# A Helical Minibinder on 6-Carboxy-5,6,7,8-tetrahydropterin Synthase

The surface this binder covers on bacterial 6-carboxy-5,6,7,8-tetrahydropterin synthase runs from a helix, across a loop, to exposed strands, mixing hydrophobic patches with charged side chains. The 68-residue minibinder lays two helices against it.

Target sequence: MFEIRVKHKFIARHALTNYRGATEKSHNHEWLCEAFIRSENLDEAGCAVDFIKVDEALSKITSEIEGSDVNAHPFFNGKSPSAENMAFFIFKKLESKIENHGAKLVRVTISEDPDHAASFIRE

Starting binder: QPSPSIRARKIRRLIRKLIRALRELARAARRARSRPRGRGGRADAEDEIEFDIELARFYLRELREVLQ

Structure prediction before any mutation:
């Protein structure tokens, strides 16, 4: 079993909803997104997945929220844009873009700063 | 590990994002100049300008790191 990690940094604003009964003031973070993919197989070049394709797919997904207010994205209508829900959003969008023969997206981790992160994990 | 193709694609992507951030900064500055003389809107306009500046600084930093 092989595992690879692709990471992507971006800036976006967010405000937690229903936090202690209210919506907090909008603020931004430098978000770190890490996607973990596992595969039992390697291709002829010895690669579990094509990094270029994964990096482009992840970039396209994060561009839906990057440089903007995450609360305004339709996925977060009725969902607080917590690190947990952002990880889930990215996981659901990315998993269908992972091609192939035994490769699976297993985790997306969103860090709001070096000390605080949340993950969506499928096992 | 990273191929020259991956590095080149990242550079082009960061340049596009930087240009977009600078365009958004210019729009925010124009909106701030044309806003009504109310005080409530000034704080929001300044927040938008500051966010766009921070975004542009972020992309410049990322470009410098890739080019090292």
């Amino acid at each position: 079993m092989f595992e690879i990690r692709v990471k992507h940094k971006f800036i976006a604003r967010h405000a937690l909803t229903n936090y202690r009964g209210a919506t907090e003031k909008s603020h931004n973070h430098e978000w770190l997104c890490e996607a973990f993919i596992r595969s039992e197989n390697l291709d002829e070049a010895g690669c579990a997945v094509d990094f270029i394709k994964v990096d482009e797919a992840l970039s396209k997904i994060t561009s839906e929220i990057e440089g903007s207010d995450v609360n305004a994205h339709p996925f977060f209508n009725g969902k607080s844009p917590s690190a947990e829900n952002m990880a889930f959003f990215i996981f659901k969008k990315l998993e269908s873009k992972i091609e192939n023969h035994g490769a699976k997206l297993v985790r997306v981790t969103i860090s709001e700063d070096p000390d605080h992160a949340a993950s969506f994990i499928r096992e | 590990q990273p191929s020259p193709s991956i590095r080149a694609r990242k550079i082009r992507r960061l340049i596009r994002k930087l240009i977009r951030a600078l365009r958004e900064l210019a729009r925010a500055a124009r909106r701030a100049r044309s806003r009504p003389r109310g005080r409530g809107g000034r704080a929001d306009a300044e927040d938008e300008i500051e966010f766009d500046i921070e975004l542009a600084r972020f992309y410049l930093r990322e470009l410098r790191e890739v080019l090292q």

Every structure and outcome here comes from computational prediction, and no binding was measured. Each trial alters the template, meaning the best design so far.

## The target's helix and the charged borders

Trial 1. What does the binder make of leucine in place of Ile6 and arginine in place of Lys17, both on its first helix?

Result: Predicted binding is improved, and this becomes the template. Leu6 still rests on target Ile52 and also reaches Asp55. Arg17 keeps the salt bridge to target Glu66 and adds hydrogen bonds to the Ser63 and Glu66 backbone, as its broad guanidinium group allows. The gains apparently outweigh contacts lost by binder Arg13 and Phe51, though neither replacement can be credited alone.

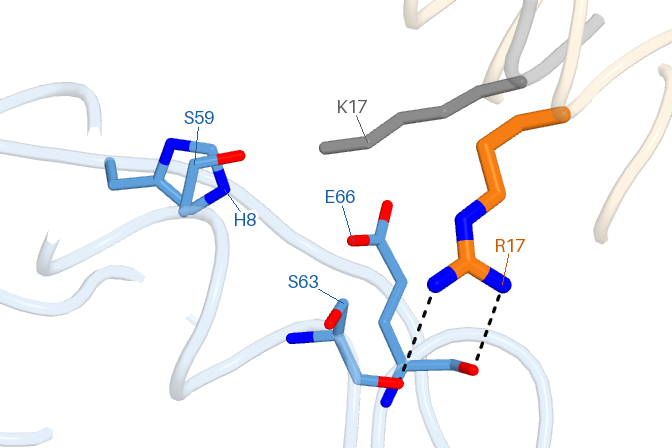
Arginine (orange) in place of binder Lys17 (gray), with target Ser59, Ser63 and Glu66 (blue). The close-ups each come from a single predicted structure, whose polar contacts are dashed; only those that persist from model to model count as bonds in the text.

Trial 2. On the binder's second helix, what about methionine in place of Arg61?

Result: The variant is a poorer predicted binder. Arg61 forms a salt bridge with target Glu30, whereas the uncharged methionine finds no lasting partner, suggesting that positive charge matters here.

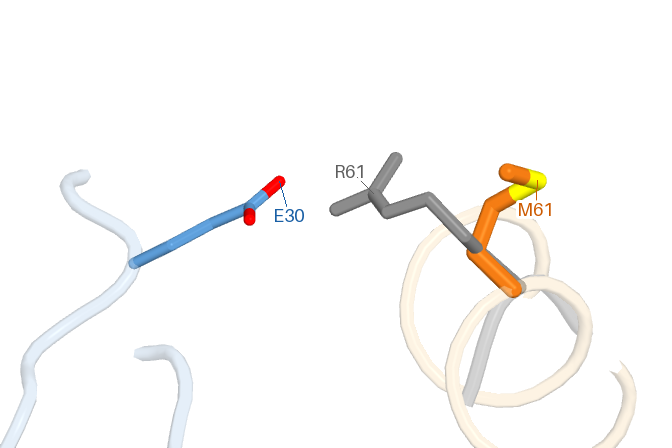
Methionine in place of binder Arg61, beside target Glu30.

Trial 3. How does the binder fare with aspartate in place of Leu6 and alanine in place of Arg17?

Result: It scores below the template. Its position on the target is uncertain, so explanations rest on the old contacts. Aspartate would put negative charge beside target Ile52 and Asp55, and alanine cannot pair with Glu66.

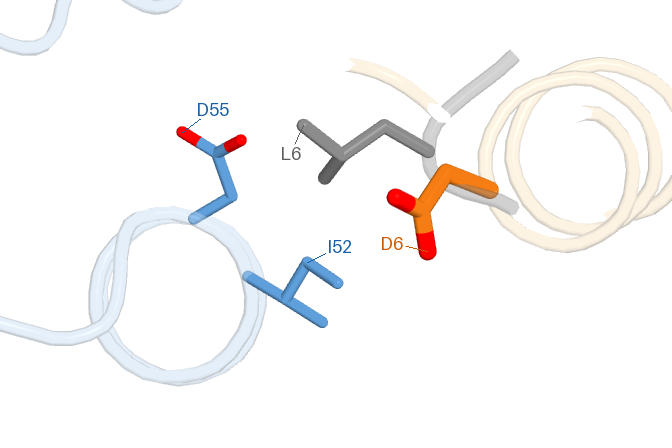
Aspartate in place of binder Leu6, with target Ile52 and Asp55.

Trial 4. What if the binder has asparagine in place of Arg13 and tyrosine in place of Arg61?

Result: Predicted binding is greatly reduced, and no reliable arrangement emerges. In the template these arginines pair with target Glu66 and Glu30, respectively, so each helix probably loses an electrostatic anchor.

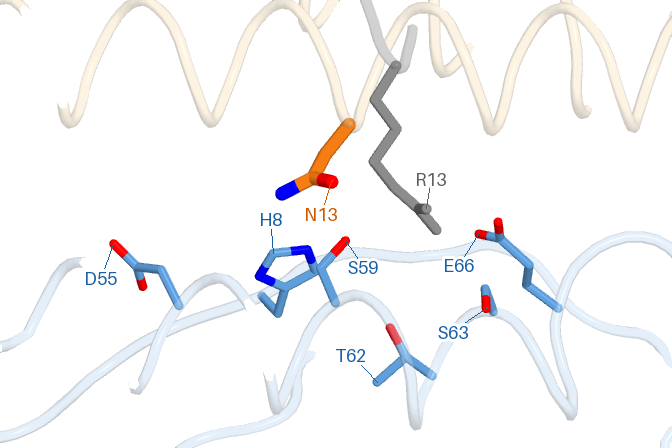
Asparagine in place of binder Arg13, with target Asp55, Ser59 and Glu66.

Trial 5. And with tyrosine in place of binder Arg13 and asparagine in place of Arg17?

Result: The pair is predicted to destabilize the complex. The binder cannot be placed with confidence, but neither neutral side chain could reproduce the arginines' salt bridges to target Glu66, a plausible cause.

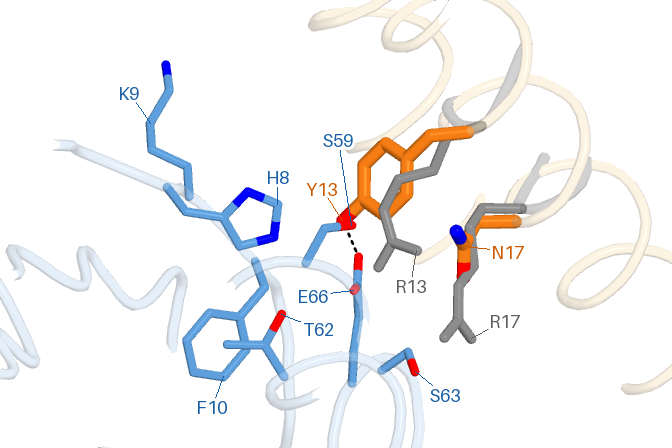
Tyrosine and asparagine in place of binder Arg13 and Arg17, with target Ser59, Ser63 and Glu66.

## The strands and the adjoining loop

Trial 6. What follows from serine in place of binder Arg13 and arginine in place of Glu54?

Result: Predicted binding is reduced. Glu54 only grazes target Ile11 and Asn28, while Arg54 lies against both and hydrogen-bonds to Asn28. However, Ser13 loses the bridge to target Glu66, and like charges approach each other: binder Arg61 nears target Lys9, and binder Glu62 nears target Glu30. These costs may outweigh the new contacts.

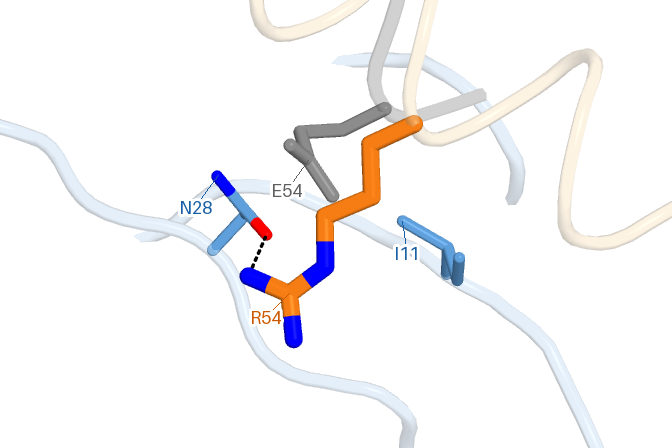
Arginine in place of binder Glu54, with target Ile11 and Asn28.

Trial 7. What does tyrosine in place of binder Glu62 do?

Result: The design scores far below the template, with no dependable binding position. Glu62 pairs with target Lys9, and a bulky neutral ring is probably a poor substitute for that carboxylate.

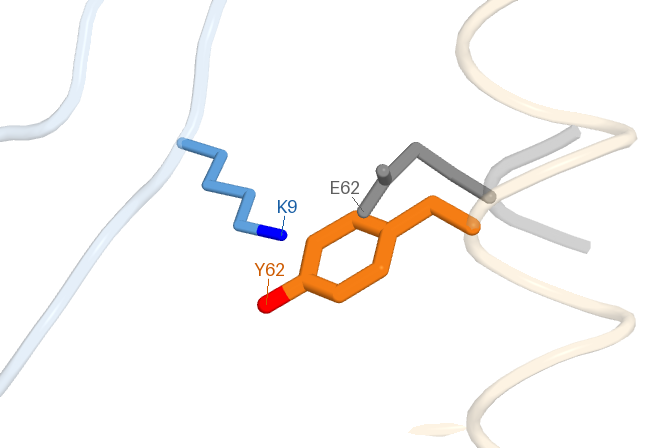
Tyrosine in place of binder Glu62, beside target Lys9.

Trial 8. What does alanine in place of binder Glu54 do?

Result: It is predicted to stabilize the complex and is carried forward. Alanine, like glutamate, only brushes target Ile11 and Asn28, while binder Glu62 now also rests against target Lys9. These contacts explain little. Alanine may help by favoring the helix or by removing a charge that has no salt bridge to the target.

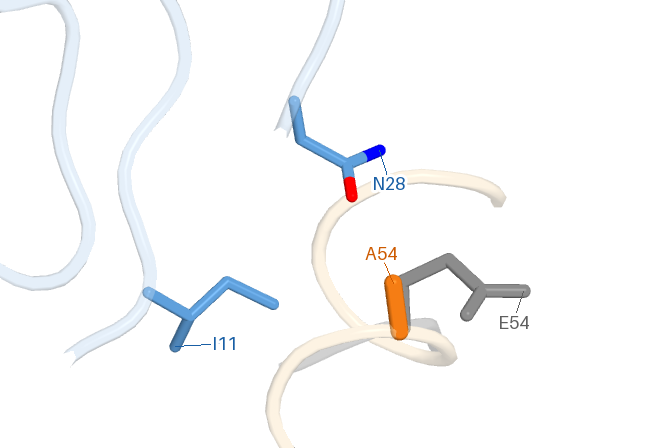
Alanine in place of binder Glu54, with target Ile11 and Asn28.

Trial 9. How does leucine in place of binder Phe58 compare?

Result: This is a much poorer predicted binder, and its placement is unresolved. The phenylalanine ring spreads over target Lys9, Phe10, Ile11 and Glu30. Leucine is also hydrophobic, so the ring's size and flatness are probably what suit these strands.

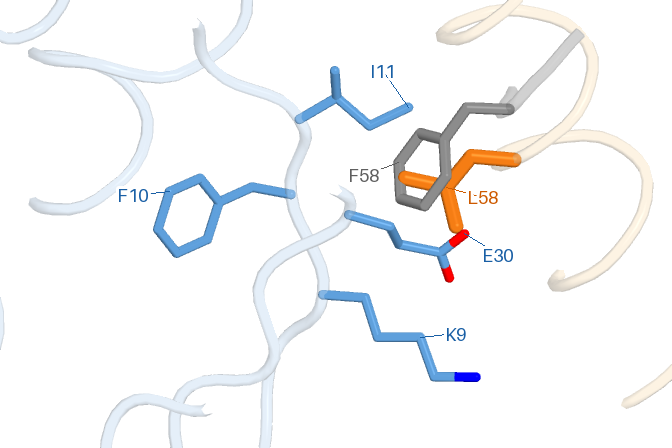
Leucine in place of binder Phe58, with target Lys9, Phe10, Ile11 and Glu30.

Trial 10. What happens with lysine in place of binder Leu55 and isoleucine in place of Ala56?

Result: The variant scores above the template and succeeds it. Lysine preserves leucine's contact with target Ile11 and Gly67 and adds a hydrogen bond to the Gly67 backbone, a fitting role for a hydrocarbon stem with a polar tip. Position 56 makes no persistent target contact before or after, but an indirect contribution cannot be excluded.

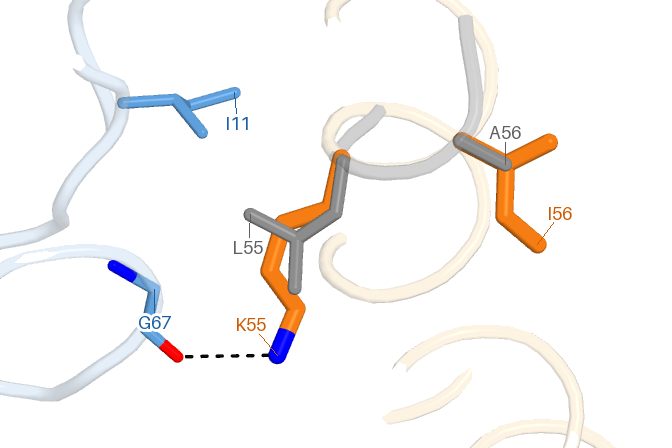
Lysine and isoleucine in place of binder Leu55 and Ala56, with target Ile11 and Gly67.

## Around target Glu66

Trial 11. What comes of tyrosine in place of binder Arg17 and phenylalanine in place of Tyr59?

Result: Predicted binding is sharply reduced. Arg17 bridges to target Glu66 and Tyr59 hydrogen-bonds to it, but neither new ring holds on to the target. Binder Leu6, Arg9 and Arg13 also lose contacts, suggesting that the first helix loosens.

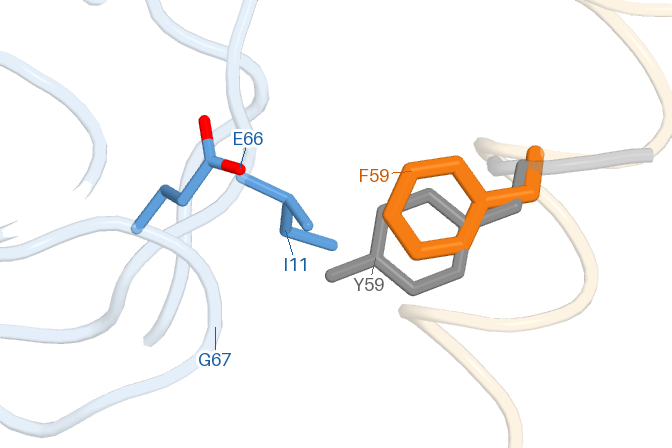
Phenylalanine in place of binder Tyr59, with target Ile11, Glu66 and Gly67.

Trial 12. How about tryptophan in place of binder Arg13 and aspartate in place of Glu62?

Result: Together they are predicted to destabilize the complex severely. Trp13 leans on target Glu66 but gives up arginine's hydrogen bond to Ser59, and binder Arg17 loses its bond to target Ser63. Asp62 retains the bridge to target Lys9. That casts suspicion on the bulky tryptophan, though the shorter acid may share the cost.

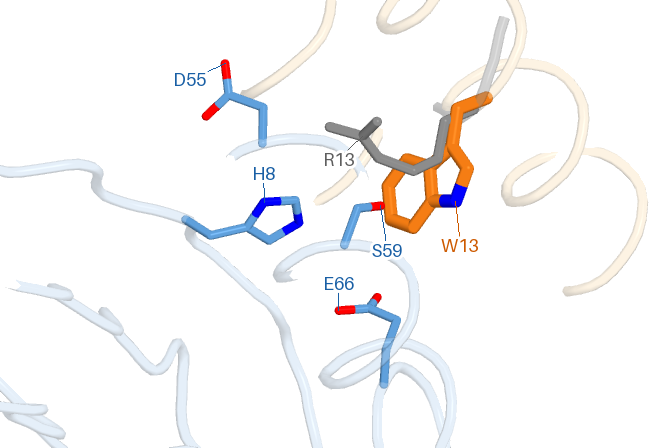
Tryptophan in place of binder Arg13, with target Asp55, Ser59 and Glu66.

Trial 13. What is the effect of leucine in place of binder Tyr59?

Result: The variant scores far below the template. Tyrosine lies against target Ile11 and Glu66 and hydrogen-bonds to the latter, whereas leucine scarcely reaches Glu66. The binder's first helix also trades contacts with target Asp55, Ser59 and Ser63 for others with Phe51, Ile52 and the Lys9 backbone, so Tyr59 may help set the binder's position.

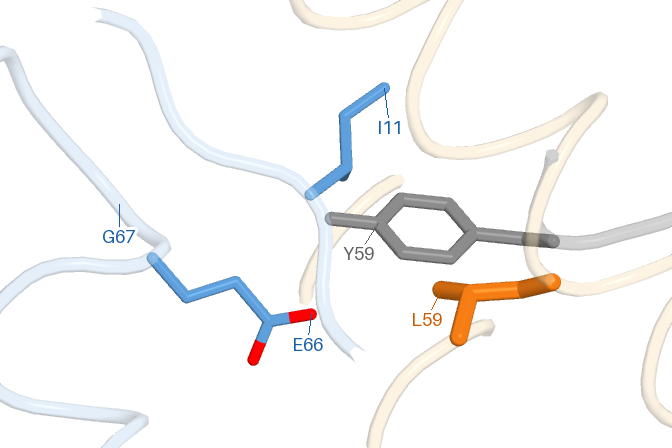
Leucine in place of binder Tyr59, with target Ile11, Glu66 and Gly67.

## Along the binder's second helix

Trial 14. What if the binder carries asparagine in place of Glu48 and threonine in place of Leu60?

Result: Predicted binding is essentially unchanged, and the template stays. A hydrogen bond from Asn48 replaces the salt bridge to the target's own Arg13, so a neutral polar partner seems sufficient. Neither residue at position 60 engages the target steadily.

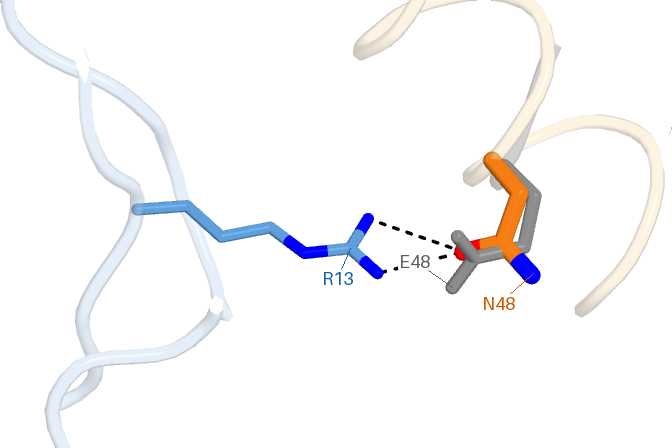
Asparagine in place of binder Glu48, beside target Arg13.

Trial 15. And threonine in place of binder Leu60 alone?

Result: It scores about level with the template and is not kept. Position 60 still has no regular target partner, while binder Arg17 swaps a hydrogen bond to target Ser63 for one to the Glu66 backbone. The preceding pair therefore probably hides no large opposing effects.

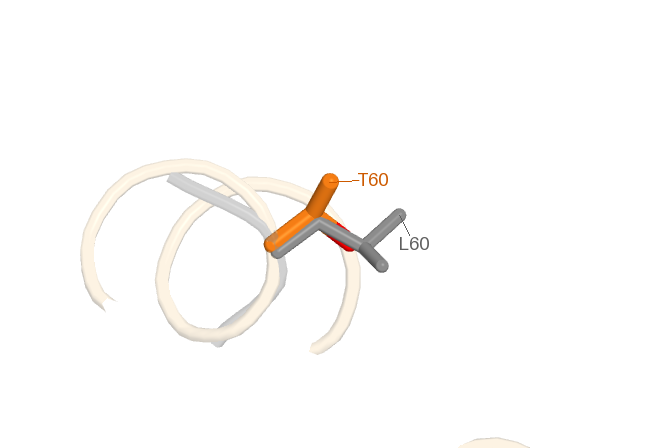
Threonine in place of binder Leu60, with no target residue near enough to draw.

Trial 16. How does phenylalanine in place of binder Tyr59 fare by itself?

Result: Predicted binding is reduced. The ring still meets target Ile11 but, lacking the hydroxyl, loses Glu66, and binder Arg17 again releases target Ser63. Since leucine costs more, both ring and hydroxyl appear to contribute.

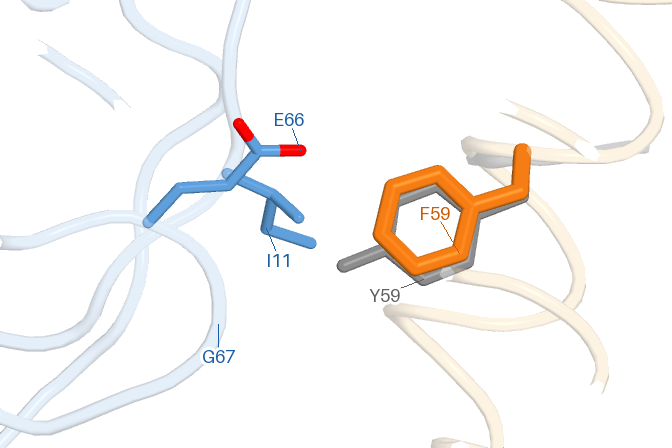
Phenylalanine in place of binder Tyr59, beside target Ile11, Glu66 and Gly67.

Trial 17. What about tyrosine in place of binder Phe51 and glutamine in place of Phe58?

Result: The design is a far poorer predicted binder, with no trustworthy placement. In the template, Phe51 nestles among target Ile11, Ala12, Arg13, Asn28, Gly67 and Ser68, and Phe58 covers the strands. Given the outcome with leucine at 58, losing that ring is the likelier cause.

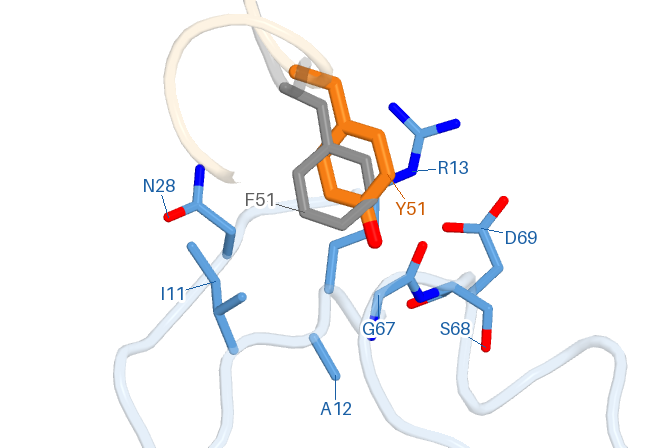
Tyrosine in place of binder Phe51, laid onto the template's pose, with target Ile11, Arg13, Asn28 and Ser68.

Trial 18. What if tyrosine in place of binder Phe51 comes with aspartate in place of Ser3, in the binder's opening loop?

Result: Predicted binding is about unchanged, so neither is adopted. Tyr51 keeps the ring's contacts and adds hydrogen bonds to the backbone of target Arg13 and Ser68, while position 3 still only skims target Ile52. Elsewhere, contacts are both gained and lost. Tyrosine thus seems tolerated, which further implicates glutamine in the preceding trial.

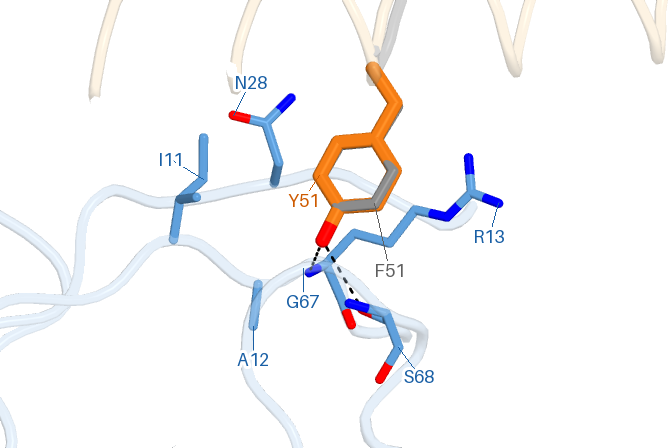
Tyrosine in place of binder Phe51, with target Ile11, Arg13, Asn28 and Ser68.

## The whole interface

The best design comes from trial 10 and is a far better predicted binder than the start. It carries Leu6, Arg17, Ala54, Lys55 and Ile56.

Final binder: QPSPSLRARKIRRLIRRLIRALRELARAARRARSRPRGRGGRADAEDEIEFDIAKIRFYLRELREVLQ

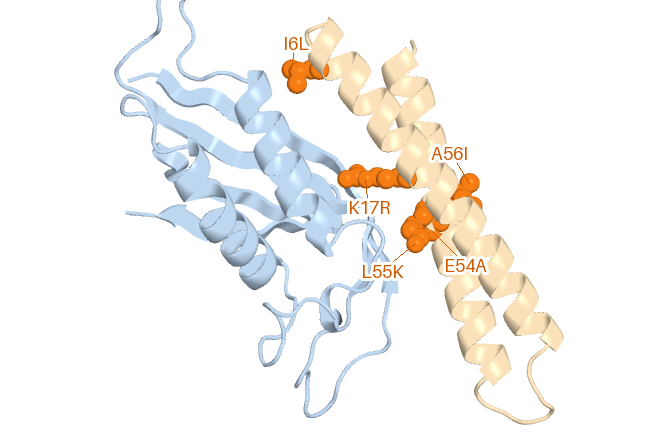
The final complex, with the target pale blue, the binder pale orange and side chains that differ from the start as orange spheres.

What, then, does this target want? On the binder's second helix, the predictions favor aromatic rings: phenylalanine at 58 over the strands, tyrosine at 59 reaching target Glu66, and either one at 51. They also favor complementary charges, with Arg61 facing target Glu30 and Glu62 facing target Lys9. Alanine is preferred to glutamate at 54, and Lys55, tested only alongside Ile56, suits the loop at target Gly67. Positions 48 and 60 tolerate the polar replacements tried.

On the first helix, the favored combination is leucine at 6 against target Ile52, with arginines at 13 and 17 near target Ser59, Ser63 and Glu66, although these positions were only changed in pairs. Binder Arg9 and Glu65 make modelled salt bridges to target Glu56 and Lys9, respectively, whose importance is untested.

The predictions argue against removing the rings at 58 and 59, dropping the Tyr59 hydroxyl, or neutralizing the charges that face target Glu30 and Glu66 or the acid at binder position 62.